# Nanobody designs against ApaG

The target is the Co2+/Mg2+ efflux protein ApaG from Deinococcus.

Target sequence: MPRPAPPYQSAALPVRVTVHAQAHHLPQYSRPEGQCFAYVVRLENEDDQTWRLISRYWLITDSKGRCTEVEGEGVVGQQPLLAAGAVFVYDSFVTVPDAPARMAGHYIMENAWGERCQVEISAFRLVVDERLLN

Starting nanobody, numbered sequentially: QVQLVESGGGMVQPGGSLRLSCAASGFTFGLSSMSWVRRAPGKGPEWVSTISAFILATDYADSVKGRFTISRDNAKNTLYLQMNSLKPEDTALYYCAKYSNSGPSGKDYWGQGTQVTVSS

Backbone model:
């Protein structure tokens, strides 16, 4: 007698929260041992339900392949609540020993029912403006 | 050592205005997102507003939107809160805050607070 198959569970629908990130070199805060960048992040909730940003994860890879991981609750002291159609923009900074470098990561988001999802942050580059090097 | 010193509190009538200041030192103010937090009598801390360091993005608690304006002067290492149309429920000790996730430090920092009292 074949064993019964386990109950099927529906896959979660894709979450329509998008992330745009861009970095800017900060020469006034940079030193020979490390380059400082501001990064600006824009989250847009294109979903029809409310999502709260719970935590962030970043993977930072420098030009020599050295990796740094950053993980923590919220962003900039907040766990913003994004209603349908809402946009949240913030900035922060990062220092890397060698540029160019790469940042990528994800956010954990939570809806009104306590369900969580992972929202990917497409990689963006940390590059020193070549015009400033001369 | 991080220091945050709030000032500008006082007593005002409902509908009045106050401007709070926070003098910051001991860290790179121009890289840090900064917040105002308040604590009313018998209540826990309530986030009021945040301003980012680079693009100056602002956000506000629903209870203060349209009445309060956060700003900063990076040249003076100073954070401000303009409070208009004050209500009795705005009565609280107001703190300037620097949170750990706005820089490489793992610590949150708060000032001593400045008292705002609305009404008699």
């Amino acid at each position: 007698m074949p064993r019964p198959a386990p109950p099927y569970q529906s896959a979660a629908l894709p979450v329509r929260v998008t992330v745009h990130a861009q970095a800017h070199h900060l020469p006034q805060y940079s030193r020979p041992e490390g380059q400082c960048f501001a990064y600006v992040v824009r989250l847009e909730n294109e979903d029809d339900q409310t999502w709260r940003l719970i935590s962030r994860y970043w993977l930072i890879t420098d030009s020599k392949g050295r990796c740094t991981e950053v993980e923590g609750e919220g962003v900039v002291g907040q766990q913003p609540l994004l209603a349908a159609g809402a946009v949240f923009v913030y900035d922060s900074f990062v220092t890397v020993p060698d540029a160019p470098a790469r940042m990528a990561g994800h956010y954990i988001m939570e809806n009104a029912w306590g369900e969580r999802c992972q929202v990917e942050i497409s990689a963006f580059r940390l590059v020193v403006d070549e015009r400033l090097l001369n | 050592q991080v220091q945050l010193v709030e000032s500008g509190g006082g007593m005002v009538q409902p509908g009045g205005s106050l401007r709070l200041s926070c003098a910051a030192s001991g860290f790179t103010f121009g890289l840090s997102s900064m917040s105002w937090v308040r604590r009313a009598p018998g209540k826990g801390p309530e986030w009021v507003s945040t301003i980012s360091a680079f693009i100056l993005a602002t956000d506000y608690a629903d209870s203060v939107k349209g009445r309060f304006t956060i700003s900063r002067d990076n040249a003076k290492n100073t954070l401000y809160l303009q409070m208009n149309s004050l209500k009795p429920e705005d009565t609280a000790l107001y703190y300037c805050a620097k949170y750990s996730n706005s820089g490489p430090s793992g610590k949150d920092y708060w000032g001593q607070g400045t008292q705002v009292t609305v009404s008699s």

All structures and binding outcomes here are computed predictions, not measurements.

## CDR1 and CDR2

Q: The nanobody's Ala53, in CDR2, hydrogen-bonds through its backbone to target Asp91. What does Ala53Tyr do to the starting design?

A: Computed binding goes down sharply, so the start remains the current lead. The tyrosine lies against target Asp91 and Ser92 and bonds to the backbone of Ser92 and Phe93, but the original hydrogen bond disappears. The ring probably needs more room than this strand allows.

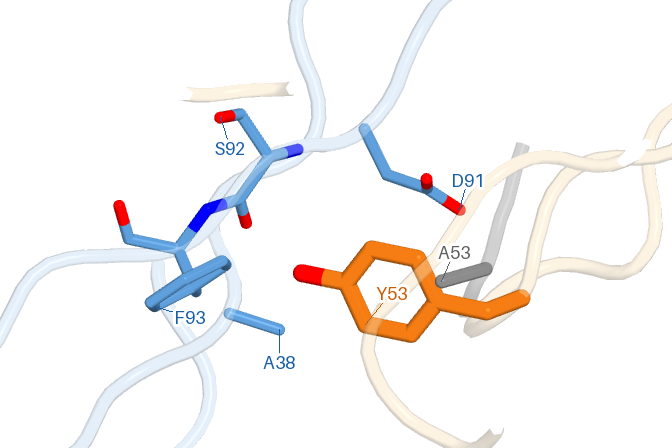
Ala53Tyr beside target Ala38, Asp91, Ser92 and Phe93, with the old side chain gray, the new one orange and target residues blue. Dashes in these pictures mark polar contacts in a single prediction; some don't hold up in repeat predictions, and the text doesn't count them.

Q: Ser32, in CDR1, has no lasting contact with ApaG. How does Ser32Tyr fare?

A: Predicted affinity increases, and this design becomes the current lead. Tyr32 rests on target Phe93, apparently reaching an aromatic surface too distant for serine.

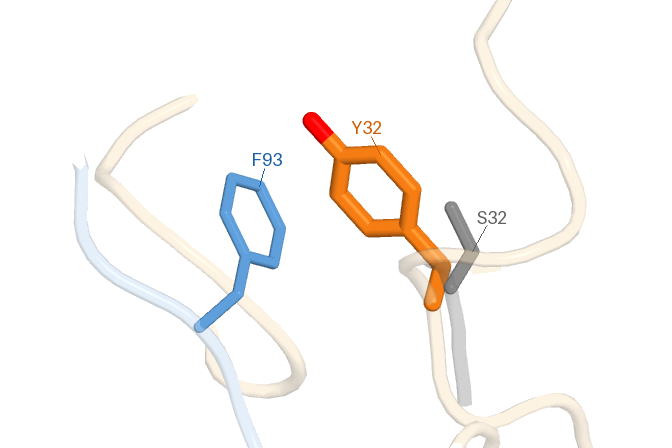
Ser32Tyr beside target Phe93.

Q: Gly30, also in CDR1, just grazes target Tyr29. What follows from Gly30Trp?

A: The swap is expected to reduce affinity greatly. Tryptophan meets target Leu26 and Tyr29 and hydrogen-bonds to the latter. However, binder Leu31 loses target Tyr29 and Cys36, while binder Phe54 trades target His24 for Ser92 and Phe93. The large ring seems to displace its neighbors.

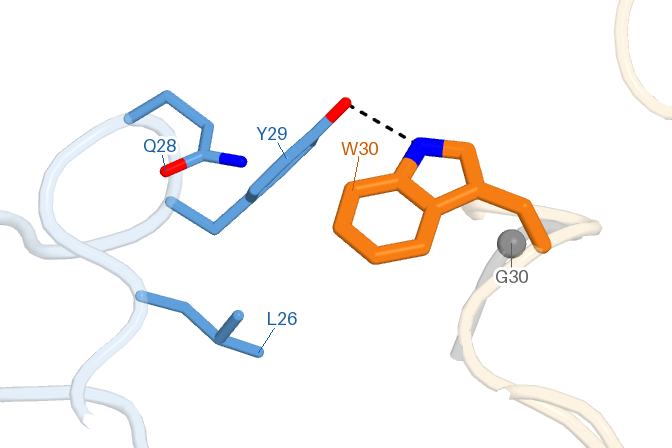
Gly30Trp with target Leu26, Gln28 and Tyr29.

## CDR2 and CDR3

Q: Ala53 has its backbone bond to target Asp91, while Ser100 in CDR3 has no stable partner on ApaG. What happens with Ala53Gly/Ser100Asp?

A: The pair is predicted to be neutral and is not kept. Gly53 preserves the bond, and Asp100 only brushes target Arg56. Binder Tyr99 gains contact with target Val76, while binder Asn101 loses its bonds to the target backbone at Glu73, Val76 and Gly77. Gains and losses may cancel.

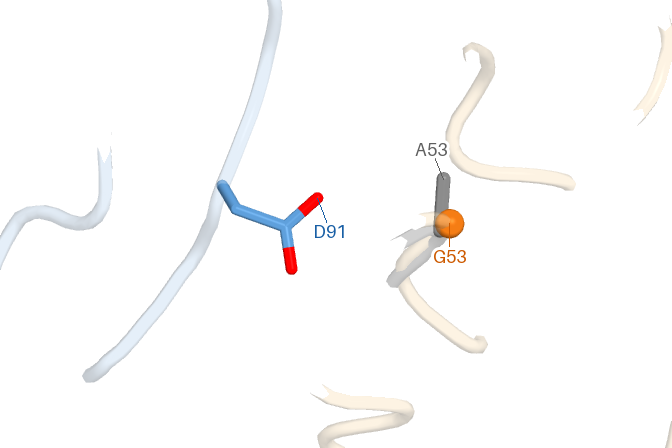
Ala53Gly beside target Asp91.

Q: Ser52 in CDR2 hydrogen-bonds to target Asp91, and Tyr99 in CDR3 leans on target Gly77. How does Ser52Thr/Tyr99Val compare with the current lead?

A: Predicted affinity is higher, and both swaps carry forward. Thr52 keeps the bond and adds packing against target Tyr90 and Asp91, while Val99 meets target Val76. The nanobody shifts, and its Asn101 gives up contacts with target Glu73, Val75 and Val76 for bonds to Ser92 and the Phe93 backbone. Compact, branched side chains may fit better here, though neither swap can be credited alone.

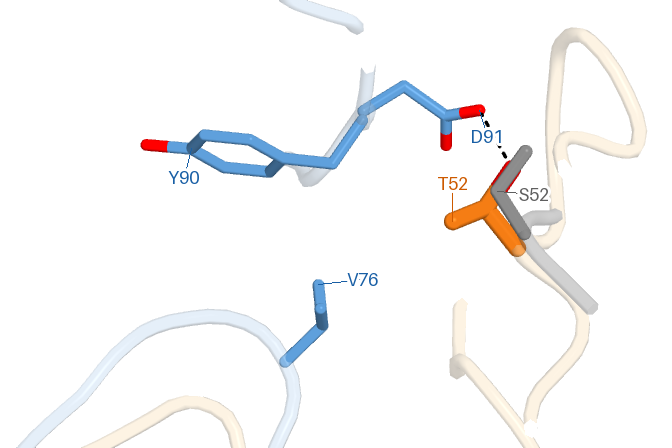
Ser52Thr with target Val76, Tyr90 and Asp91.

Q: Gly103, in CDR3, lightly contacts target Arg56 and Glu71. What is the effect of Gly103Ala?

A: Computed binding is about unchanged, so glycine stays. Alanine merely skims target Arg56, which gains a bond to the backbone of binder Asn101. The methyl group appears tolerated but of little use.

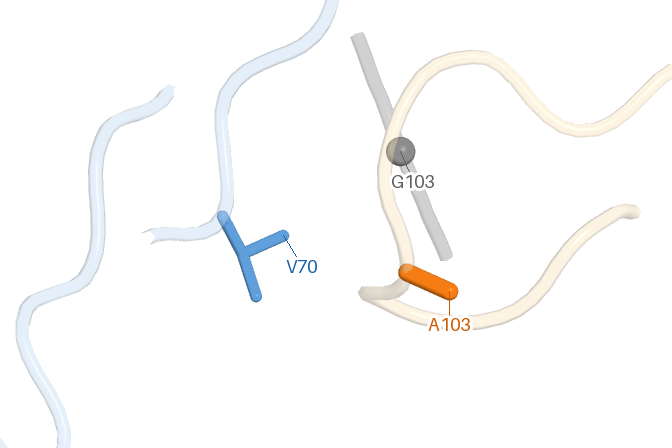
Gly103Ala near target Val70, with the old binder laid onto the new pose.

Q: In CDR2, Thr50 grazes target Val76 and Gln78, while Thr52 sits against target Tyr90 and bonds to Asp91. What about Thr50Ser/Thr52Tyr?

A: This design is predicted to be strongly deleterious. Ser50 stays in faint contact with target Gln78. Tyr52 touches target Val76 and Tyr90 and bonds to Gln78, abandoning Asp91. Losing the bond that both serine and threonine make from position 52 is a plausible cause, although the swap at 50 may contribute.

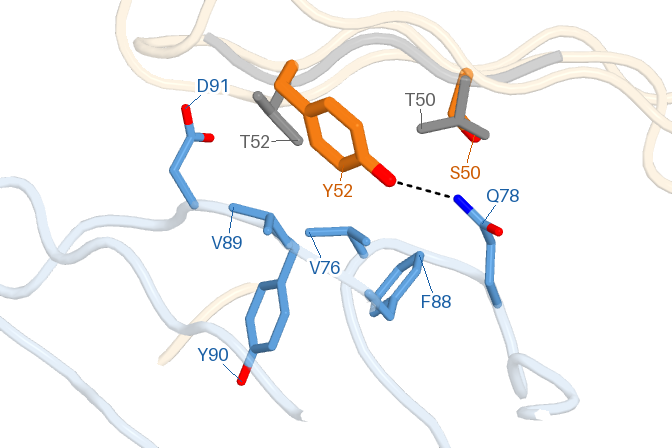
Thr50Ser/Thr52Tyr among target residues including Val76, Gln78, Tyr90 and Asp91.

Q: Ala53 still bonds through its backbone to the acidic target residue Asp91. What does Ala53Lys do?

A: Predicted affinity decreases steeply. The complex cannot be modelled reliably, so no contacts explain the result. As with tyrosine, bulk may be the problem, despite the complementary charge.

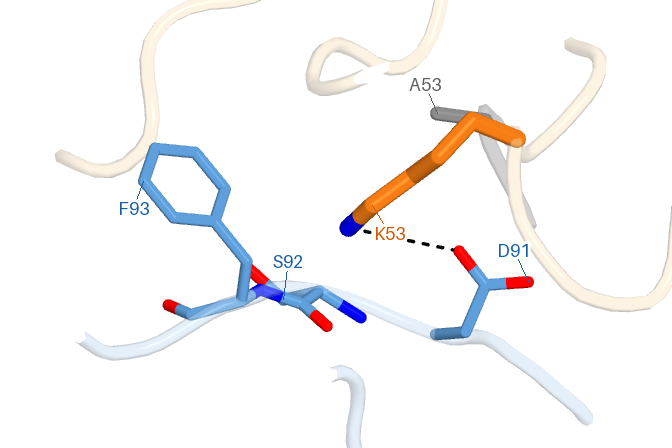
Ala53Lys with target Asp91, Ser92 and Phe93.

Q: Pro104, in CDR3, makes only glancing contact with target Glu71 and Gly72. How does Pro104Gly turn out?

A: Computed binding goes up, making this the current lead. The Gly104 backbone bonds to target Arg56. Binder Ser102 also settles against Arg56 and forms backbone bonds to it and to target Tyr39. Removing proline's ring likely lets the loop bend into a shape that presents its backbone to ApaG.

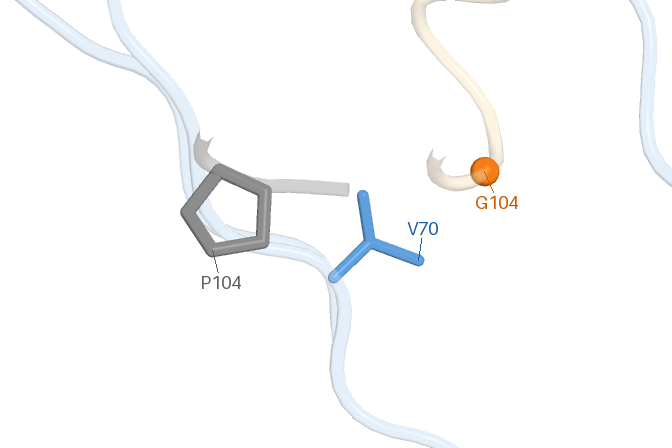
Pro104Gly near target Val70, with the old binder superimposed on the new pose.

Q: What happens when Ala53, with its backbone bond to target Asp91, undergoes the swap Ala53Pro?

A: Predicted affinity holds roughly level, and alanine is retained. Proline, which lacks an amide hydrogen, only brushes target Asp91. Binder Phe54 exchanges target His24 and Val40 for Ser92 and Phe93, and the binder's Asn101 backbone bonds to target Arg56. Compactness at 53 seems to matter more than its hydrogen bond.

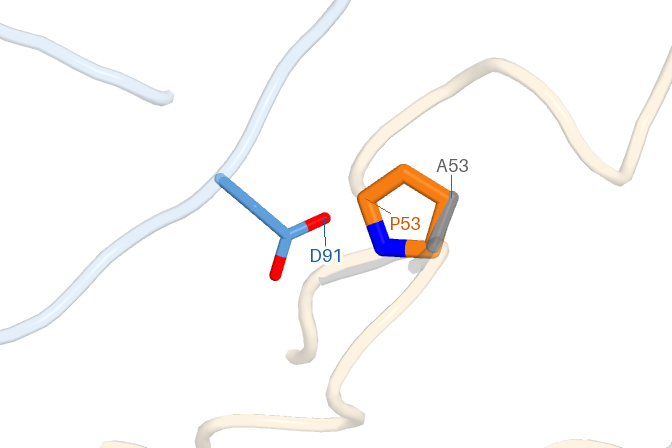
Ala53Pro beside target Asp91.

Q: The backbone of binder Gly103 now bonds to target Tyr39. What comes of Gly103Pro?

A: The swap is expected to reduce affinity. Proline rests on target Val70, but neither it nor binder Ser102 bonds to target Tyr39, and binder Asn101 loses target Phe93. Since alanine is tolerated in an earlier design, proline's rigidity or missing amide hydrogen is the likely cost.

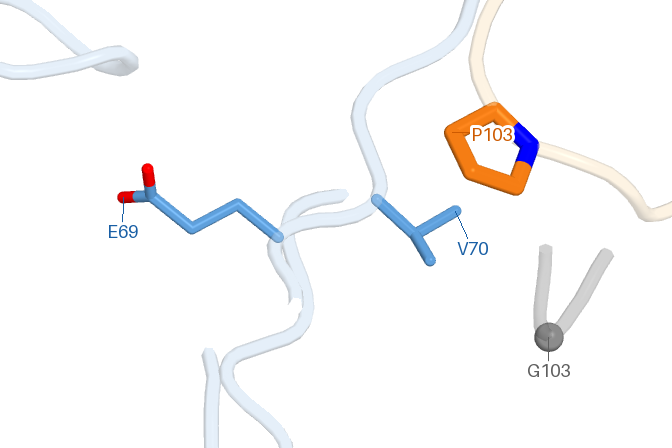
Gly103Pro near target Glu69 and Val70, with the old binder overlaid on the new pose.

## Side-chain packing in CDR1 and CDR2

Q: Ser33 in CDR1 lies against target Val76, and Ala53 bonds to target Asp91. How does Ser33Leu/Ala53Tyr fare?

A: Predicted affinity is far lower. Leu33 touches target Val76 and Asp91. Tyr53 keeps the backbone bond, contacts target Ala38 and bonds to the Ser92 backbone. Meanwhile, binder Trp47, Thr52 and Ile55 lose packing against target Gln78, Tyr90 and Asp91, respectively. Crowding at 53 would fit the earlier designs, but leucine's share is unknown.

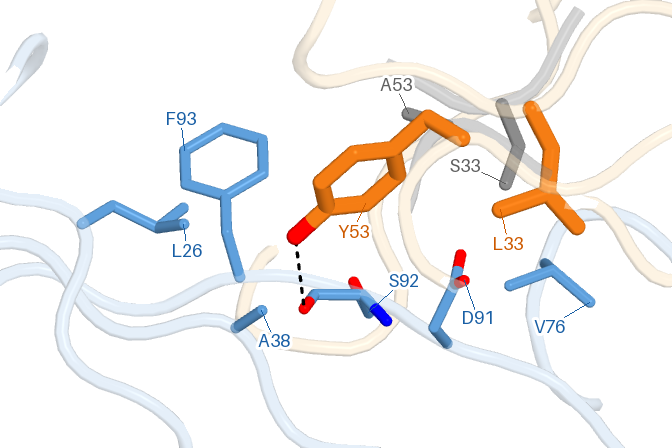
Ser33Leu/Ala53Tyr among target residues including Ala38, Val76, Asp91 and Ser92.

Q: Leu31, in CDR1, sits among target Tyr29, Cys36 and Phe93. What does Leu31Tyr change?

A: Computed binding goes down a long way. Tyrosine touches the same residues, yet binder Ser102 loses its bonds to target Tyr39, Val76 and Ser92. The larger side chain may nudge the nanobody enough to unseat CDR3.

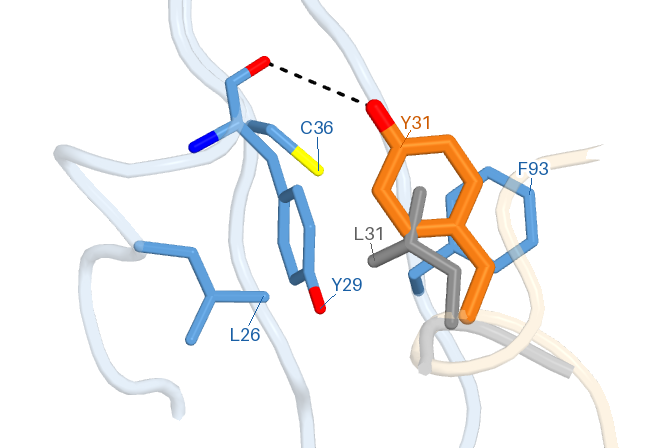
Leu31Tyr with target Leu26, Tyr29, Cys36 and Phe93.

Q: Phe54, in CDR2, contacts target His24, Leu26, Ala38, Val40 and Asp91, and its backbone bonds to Asp91. What is predicted for Phe54Asn?

A: Predicted affinity decreases. Asparagine keeps the bond but packs only against target Ala38 and Asp91, and binder Ala53 loses its own backbone bond. A small polar side chain probably covers this largely hydrophobic patch poorly.

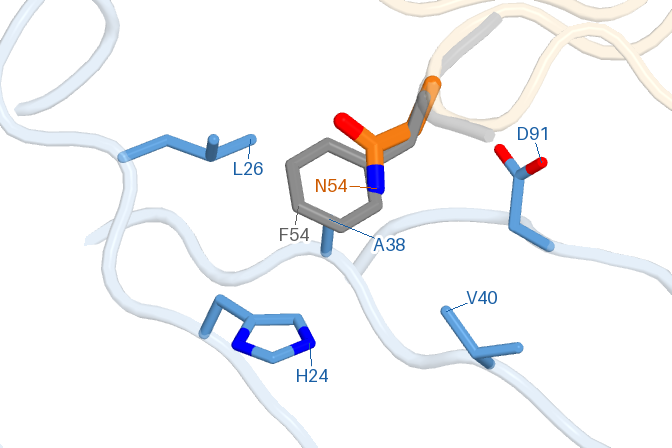
Phe54Asn with target His24, Leu26, Ala38, Val40 and Asp91.

Q: Thr28, in CDR1, rests against target Tyr29. How does Thr28Met compare?

A: It is predicted to be neutral, and the current lead stands. Methionine meets the same tyrosine, and its extra length finds no new partner.

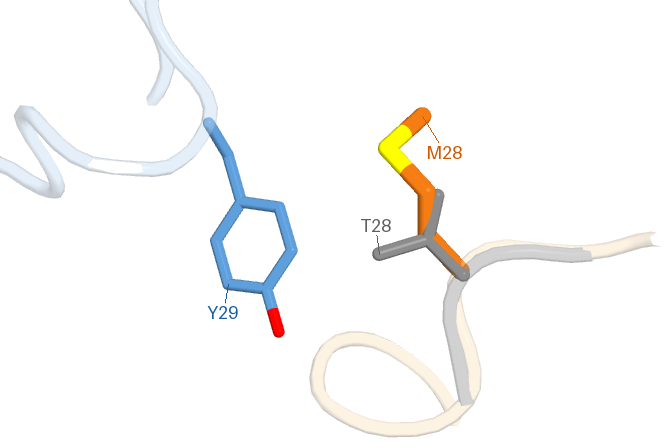
Thr28Met beside target Tyr29.

## The whole interface

The best design carries Ser32Tyr/Ser52Thr/Tyr99Val/Pro104Gly. Its predicted affinity is far higher than the start's, and its interface is modelled with confidence.

Final sequence: QVQLVESGGGMVQPGGSLRLSCAASGFTFGLYSMSWVRRAPGKGPEWVSTITAFILATDYADSVKGRFTISRDNAKNTLYLQMNSLKPEDTALYYCAKVSNSGGSGKDYWGQGTQVTVSS

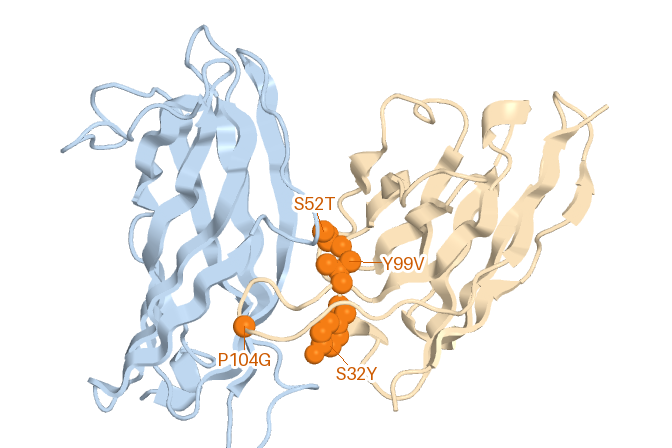
The final complex, with ApaG pale blue, the nanobody pale orange and side chains that differ from the start as orange spheres.

The predictions favor a CDR2 held close to target Asp91 by a small hydroxyl side chain at binder position 52 and the backbone of 53 to 55. Position 53 does best with a compact residue, and 54 with an aromatic ring over target Leu26, Ala38 and Val40.

In CDR1, they favor Leu31 and Tyr32 around target Phe93. In CDR3, they favor Val99 (tested only alongside Thr52) against target Val76, and a flexible stretch from 102 to 104 whose backbone reaches target Tyr39 and Arg56.

They disfavor large aromatics at binder positions 30 and 31, bulk at 53 and probably 52, a small polar residue at 54, and proline at 103 or 104.